The target is an EthD domain-containing protein from Aspergillaceae.

Target sequence: MADLIERNLETDGFRYWGITMYRTTYKSDADWAKFLDRFIGSVRTELESDDGLDMLDSFRPVVMEDARRFDGATPDQIRDAFKEWARVACETEQGVPYKRAEWAYSARYRLCILVDEEALQSVLDIPTEDLEAYNTTGFVILINGRWPPEWDPEELAAGGGPDDGHEPVYGCTLDEIGWMKVRYGEAQTGASSRMTDDGDWSVEYRRPPAIGFHF

Starting nanobody, numbered sequentially along the chain: QVQLQESGGGLVQAGGSLRLSCAASGNISRIVGTGWYRQAPGKEREFVAGIYSDGSTEYADSVKGRFTISRDNAKNTVYLQMNSLKPEDTAVYYCAVEKQDAKWEFLPYMYWGQGTQVTVSS

Here is the predicted structure of the unmutated complex.
């Protein structure tokens, strides 16, 4: 895992890895701090077990915090905010134009993480004695910054666009809805190592409420 | 947790000057940098200037020599002095602050202001 992240950085010419996180729950700063301990702590533990703890020196999982803008925000709203940031950040952080950065092996400018109250509580609900065991219930939301594919906007607006017959999630009935739940313990490392292109996204995709990113 | 208040935007004639302010409040400990960004209609947001905790500054090439970023630590305020303004400087200007987590020193927090409109008429 750590070797794959390092190889992606070298291939792309990037200095930083890590998936930007958007805080959309503001009910408790104490709960947020406990979530971060578990979420970031799992990254440190995973890198240490893979003899890759030196990869923390380049790890920058920026937290976007703005209760006025992000409290209760939907995945679509967060995707828009992420794209605004990514278009600037790839130049300032890496010296690479966005058109190259979004097609890079590193997912930093292609994917982002959303943590809402449900996601936060799913991680906090894990009993302390079970934190070192493999967990399948704690999740965060992973958002595809390249969603939607290029559809005719008038066709989509009229409700005559693609329809795969699923129960709506935020009004979307398609097989893919541009985001998914992923296991919290692998969200940072899995996205940074295994999500090198749109094909990898399609292979790993699991429609909510299913949780993706398994061993 | 950090609130940013931008001010000082407005309408100005070409060749004129404006001073933008970004006041930070709330939990403002461990700020490592403050930057100004701008977005013109139909264009991507771009970096303008930054000032860092060590006092170093950085400028986009398009504003070097005309814009100056400075900080008043007593007021927790960063200023952008914009001189010799041109119509192409017309944009919404955004303040952004980077802050370091108390426990996870490699974990940066980013905060953005709402933006302030700068319009330069010819």
């Amino acid at each position: 895992m750590a070797d794959l992240i390092e190889r992606n950085l070298e291939t792309d010419g990037f200095r930083y890895w890590g998936i930007t996180m958007y805080r959309t729950t503001y009910k408790s700063d104490a709960d947020w701090a406990k979530f971060l301990d578990r979420f970031i702590g799992s990254v440190r533990t995973e890198l240490e077990s893979d003899d890759g703890l030196d990869m923390l020196d380049s790890f920058r999982p920026v937290v976007m915090e703005d209760a006025r803008r992000f409290d209760g925000a939907t995945p679509d709203q967060i995707r828009d905010a992420f794209k605004e940031w990514a278009r600037v950040a790839c130049e300032t952080e890496q010296g690479v134009p966005y058109k190259r950065a979004e097609w890079a092996y590193s997912a930093r400018y292609r994917l982002c993480i959303l943590v809402d109250e449900e996601a936060l509580q799913s991680v906090l609900d894990i009993p302390t004695e079970d934190l070192e065991a493999y967990n399948t219930t704690g999740f965060v939301i992973l958002i595809n910054g390249r969603w939607p594919p290029e559809w005719d906007p008038e066709e989509l607006a009229a409700g005559g666009g693609p329809d795969d017959g699923h129960e709506p999630v935020y009004g979307c009935t398609l097989d893919e809805i541009g985001w998914m739940k992923v296991r919290y313990g692998e969200a940072q490392t899995g996205a940074s190592s295994r999500m090198t292109d749109d094909g990898d996204w399609s292979v790993e995709y699991r429609r909510p409420p299913a949780i993706g990113f398994h061993f | 947790q950090v609130q940013l208040q931008e001010s000082g935007g407005g309408l100005v004639q070409a060749g004129g000057s404006l001073r933008l302010s970004c006041a930070a409040s709330g939990n403002i400990s461990r700020i490592v940098g403050t930057g100004w960004y701008r977005q013109a209609p139909g264009k991507e947001r771009e970096f303008v200037a930054g000032i860092y905790s060590d006092g170093s500054t950085e400028y986009a090439d398009s504003v070097k020599g005309r814009f100056t970023i400075s900080r008043d630590n007593a007021k927790n305020t960063v200023y952008l002095q914009m001189n010799s303004l041109k119509p192409e400087d017309t944009a919404v200007y955004y303040c952004a602050v980077e802050k370091q987590d108390a426990k996870w020193e490699f974990l940066p927090y980013m905060y953005w202001g709402q933006g302030t409109q700068v319009t330069v008429s010819s």

All structures and outcomes here come from a computational model and have not been verified by measurement.

Step 1 makes K103→A and F106→Y in the binder's CDR3. With these edits, affinity will probably fall sharply below that of the starting design, our reference. In the reference, K103 forms a salt bridge with target D37, and F106 rests against the hydrophobic target residues I40, L56 and F59. Alanine gives up the charge, and tyrosine adds a hydroxyl. The variant cannot be placed reliably, so its contacts cannot tell us which edit matters.

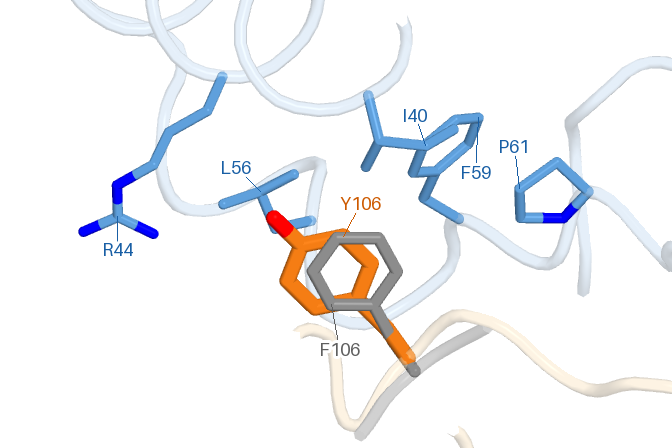
F106→Y beside target I40, L56 and F59, with the old side chain gray, the new one orange and target residues blue. In every panel, a dashed line is a polar contact in that particular model; the description keeps to bonds found in a majority of the models.

Step 2 makes Y109→T and Y111→F in CDR3. This variant is predicted to engage the target far less strongly than the reference. Binder Y109 hydrogen-bonds to target W32 and covers L36, V63 and E65; the shorter threonine reaches only V63 and E65. Binder F111 still touches target E65 but lacks the hydroxyl that bonded to it. Either loss could contribute.

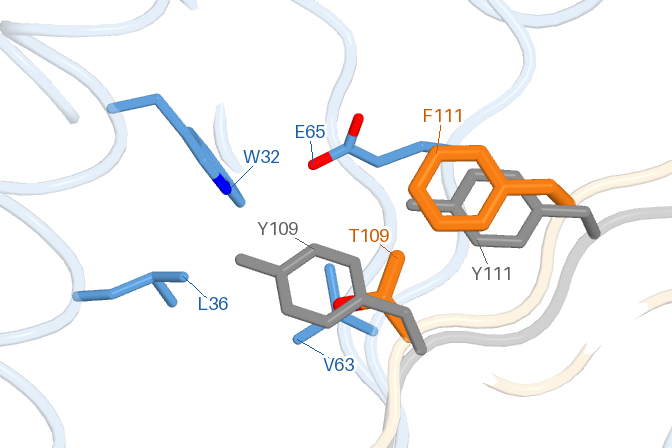
Y109→T and Y111→F with target W32, L36, V63 and E65.

Step 3 pairs D101→F with F106→Y in CDR3. The prediction is a large regression from the reference. Binder D101 only grazes target L36, and its replacement trades a small acid for a bulky ring. No trustworthy binding arrangement emerges, so contacts leave this result unexplained.

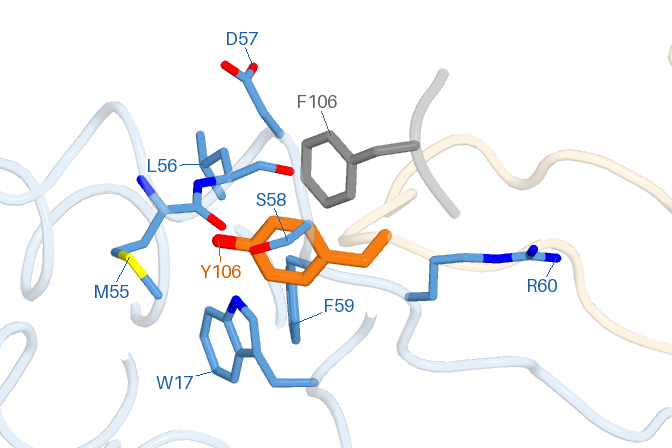
F106→Y laid onto the earlier design's pose, near target L56, F59 and R60.

Step 4 makes K103→R and Y109→R. It would seem that these edits leave predicted affinity much lower. Arginine keeps the positive charge that faced target D37, but at binder 109 it puts a charge where an aromatic ring met target L36 and V63. That mismatch is only a possible cause, since the variant's placement is uncertain.

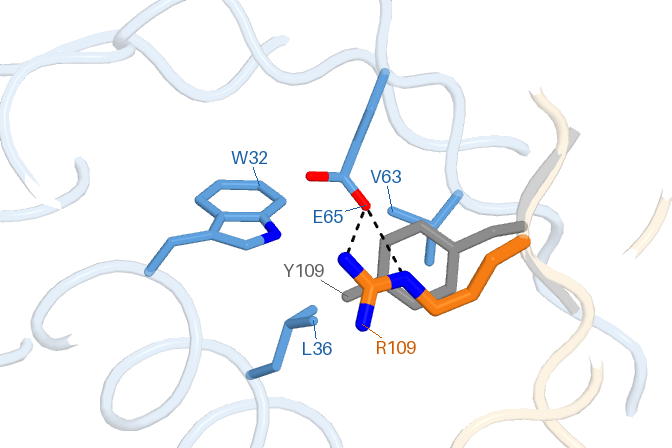
Y109→R with target W32, L36, V63 and E65.

Step 5 makes P108→F in CDR3. Its predicted effect on binding is an improvement. Binder P108 touches target R60, P61 and V62 and makes a backbone hydrogen bond with V63. Phenylalanine keeps the R60 contact and the V63 bond, and adds a backbone bond with target P61. Note that proline has no amide hydrogen to donate, so replacing it plausibly lets the loop pair more fully with the target's backbone. Binder F106 also gains contact with target P61, and binder Q1 with target E65, while binder L107 leaves target V63. This variant becomes the reference.

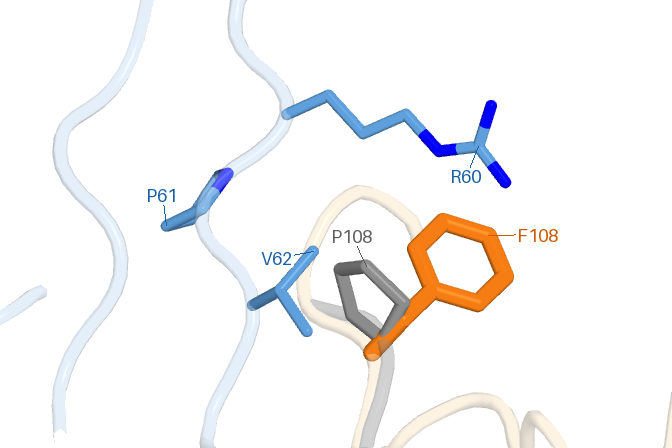
P108→F with target R60, P61 and V62.

Step 6 makes Y109→G and Y111→F. With this pair, affinity will probably drop steeply. Lacking a side chain, binder G109 loses target W32, L36 and E65 and only brushes V63. Binder 111 touches target E65 with either ring, so we suspect position 109 more, though it is not tested alone. Binder framework residues Y37 and F47 also lose target V88 and T92.

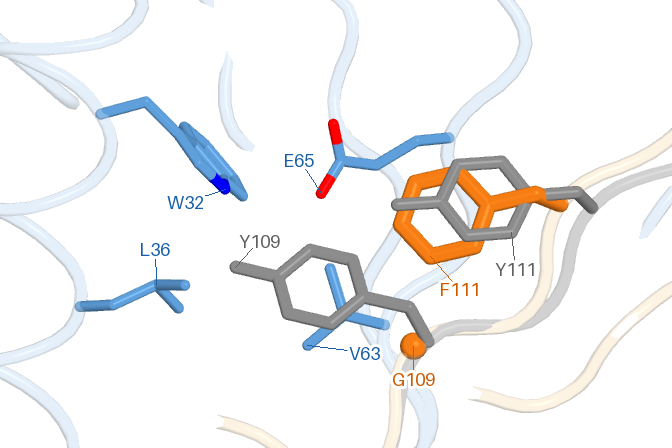
Y109→G and Y111→F with target W32, L36, V63 and E65.

Step 7 makes L107→M in CDR3. The variant is modelled to engage the target about as strongly as the reference, which we keep. Methionine retains leucine's contacts with target L36, I40 and P61 and also reaches V63, while binder Q114 loses a hydrogen bond to target R68. Either flexible, nonpolar side chain appears to suit this patch.

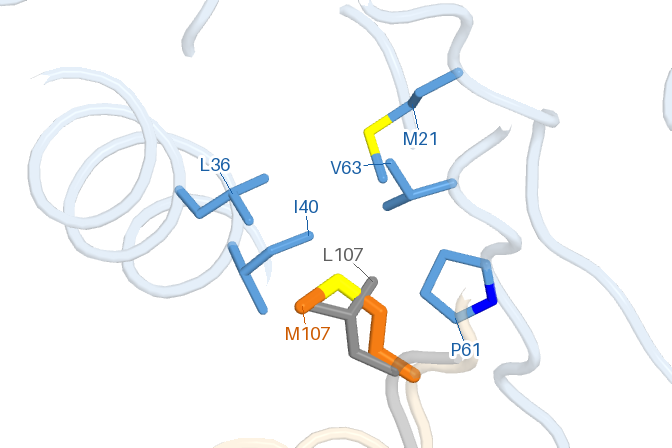
L107→M with target L36, I40, P61 and V63.

Step 8 makes A102→P in CDR3. The prediction is essentially no change from the reference, so the edit is not kept. Neither residue stays in contact with the target, and the loop apparently tolerates proline's rigidity here. The bond between binder Q114 and target R68 again disappears at no evident cost.

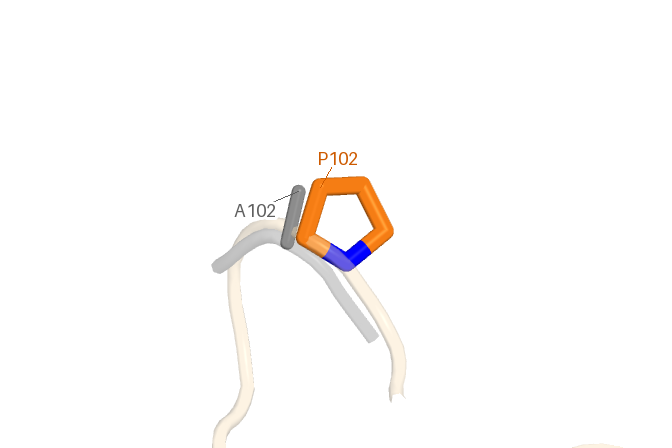
A102→P, with no target residue near enough to draw.

Step 9 makes W104→S in CDR3. This edit would seem to leave predicted affinity far lower. Binder W104 hydrogen-bonds to target D37 and lies across D37, I40 and G41 on a helix. Serine just skims I40, and the salt bridge between binder R45 and target E84 also goes. Because the edit stands alone, we can infer that tryptophan matters, probably by combining a broad surface with a hydrogen-bond donor.

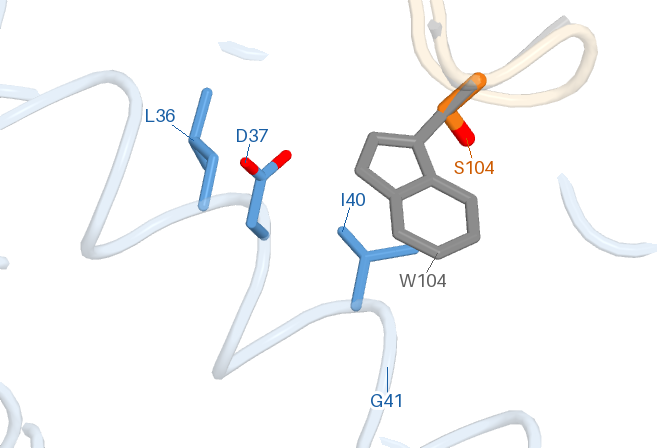
W104→S with target L36, D37, I40 and G41.

Step 10 makes E98→H and L107→F in CDR3. The computed effect on binding is a large reduction. Binder E98 has a salt bridge with target R60, whereas histidine finds no lasting partner. Binder F107 keeps target L36, I40 and P61 and adds M21 and V63. The ring may be too bulky, but the contacts do not establish that. More contact need not mean a better design.

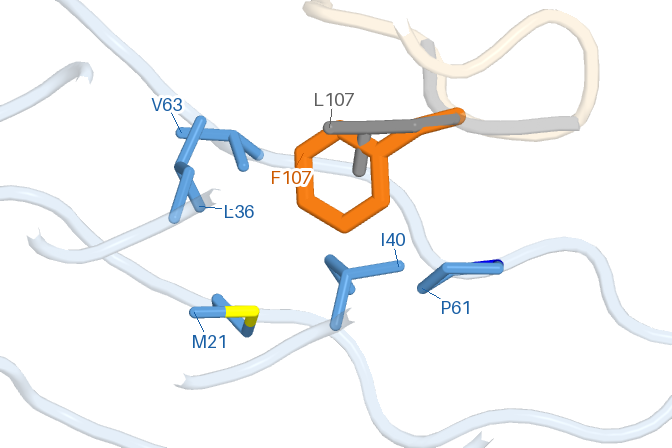
L107→F with target M21, L36, I40, P61 and V63.

Step 11 makes E98→K and F106→Y. After these edits, affinity will probably stay about level, and the reference stands. Binder 98 reverses its charge and swaps its salt bridge from target R60 to E93. Binder Y106 retains target I40, L56 and F59 but loses P61. Tyrosine is tolerated in this setting, which cautions against blaming it alone for steps 1 and 3.

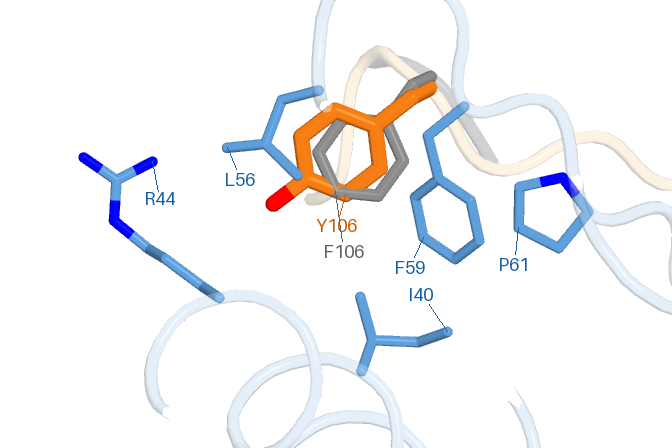
F106→Y with target I40, L56, F59 and P61.

Step 12 makes Y111→K. This variant is expected to bind about as strongly as the reference and is not carried forward. Binder 111 exchanges contact with target E65 for a salt bridge with neighbouring D66, a natural partner for lysine. Meanwhile binder E98 loses its bridge to target R60, and binder L107 shifts from target I40 to V63. The gains and losses may cancel.

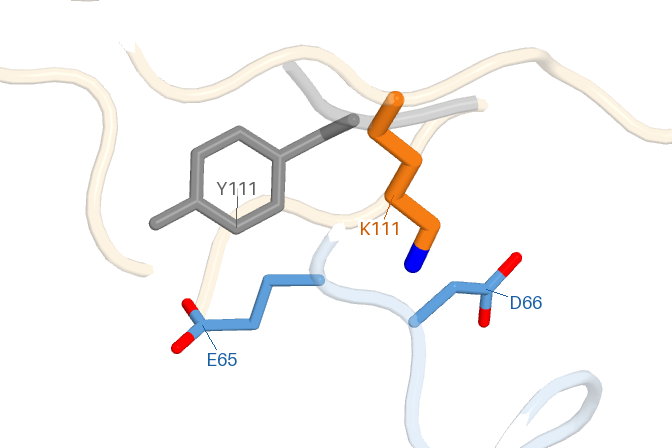
Y111→K with target E65 and D66.

Step 13 makes K103→D and Y109→V. The model gives a large regression from the reference. Binder D103 sets a negative charge beside target D37, turning a salt bridge into a likely repulsion. Binder V109 keeps target V63 and E65 but loses L36 and the hydrogen bond to W32. Both edits offer plausible causes, and we cannot separate them.

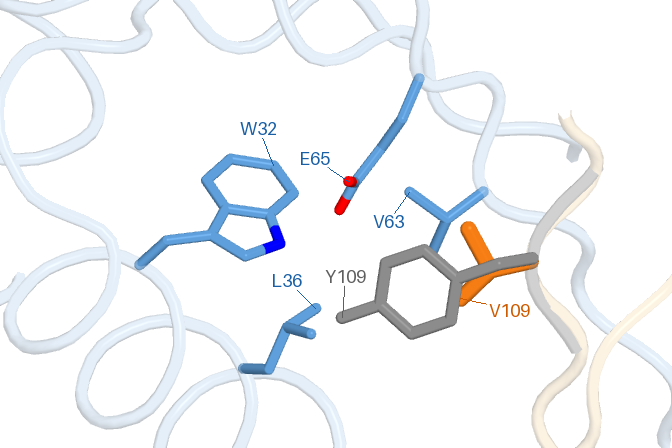
Y109→V with target W32, L36, V63 and E65.

Step 14 makes G33→F in CDR1 and E98→L in CDR3. These edits would seem to leave predicted affinity higher. Binder 33 has no stable target contact before or after. Binder L98 gives up the salt bridge to target R60 and only grazes V62, while binder W104 loses some contact with target D37 and G41. Contacts do not explain the gain. The new hydrophobic side chains might support the loop's shape, but neither can be credited alone. Both enter the reference.

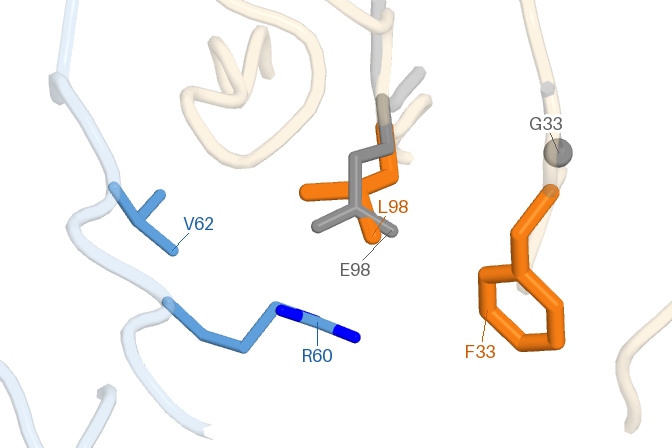
G33→F and E98→L with target R60 and V62.

Step 15 makes F108→A and Y109→L. The predicted effect on binding is a steep reduction. Binder A108 preserves the backbone bonds to target P61 and V63 but loses the ring's contact with R60. Binder L109 keeps target V63 while losing E65 and the bond to W32. Backbone pairing alone appears insufficient when both aromatic side chains go.

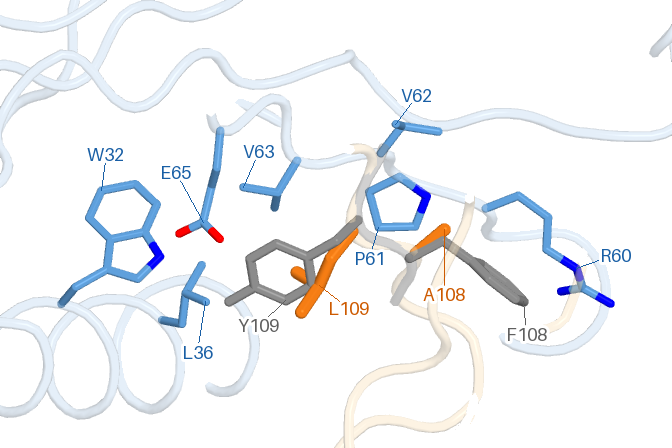
F108→A and Y109→L with target W32, R60, P61, V63 and E65.

Step 16 makes F106→I and Y109→F. With these edits, affinity will probably decrease. Binder I106 retains target F59 and P61 but no longer reaches I40 or L56. Binder F109 covers target L36, V63 and E65, yet has no hydroxyl to bond with W32. The loss is milder than in other steps that replace Y109, which hints that the ring has value, although the accompanying edits differ.

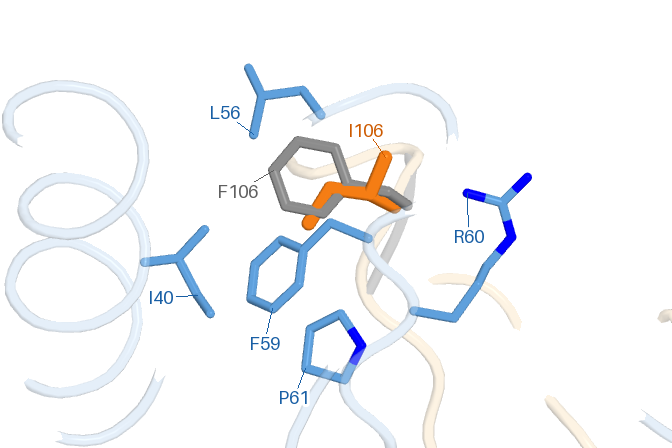
F106→I with target I40, L56, F59 and P61.

The best design is therefore the reference from step 14. It carries G33→F, E98→L and P108→F, has a confidently modelled interface, and is predicted to bind far better than the start.

Its sequence is: QVQLQESGGGLVQAGGSLRLSCAASGNISRIVFTGWYRQAPGKEREFVAGIYSDGSTEYADSVKGRFTISRDNAKNTVYLQMNSLKPEDTAVYYCAVLKQDAKWEFLFYMYWGQGTQVTVSS

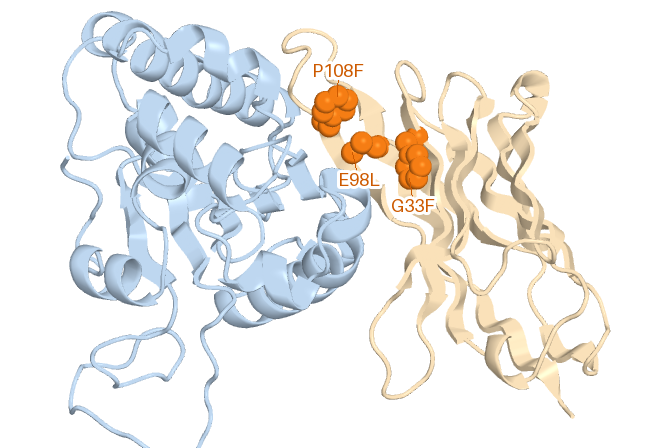
The final complex, with the target pale blue, the binder pale orange and the side chains that differ from the start as orange spheres.

For this target, the predictions favor a CDR3 that pairs backbone to backbone with target P61, V63 and E65 through binder F108 and M110, with phenylalanine preferred to proline at 108. They favor tryptophan at binder 104 against target D37 and I40, an aromatic ring at binder 106 over target I40, L56 and F59, and leucine or methionine at binder 107 beside target L36 and P61. Binder Y109, bonded to target W32, and binder K103, paired with target D37, look worth keeping: every variant changing either fares worse, though always with a second edit. Binder framework residues Y37, E44, R45 and F47 complete the interface against the target helix bearing E84, R87, V88 and T92.

There is more freedom at binder 102 and 111, and the salt bridge from binder 98 to target R60 appears dispensable. The predictions argue against shrinking binder W104 or Y109 and, more tentatively, against an acid facing target D37 or a bulky ring at binder 107.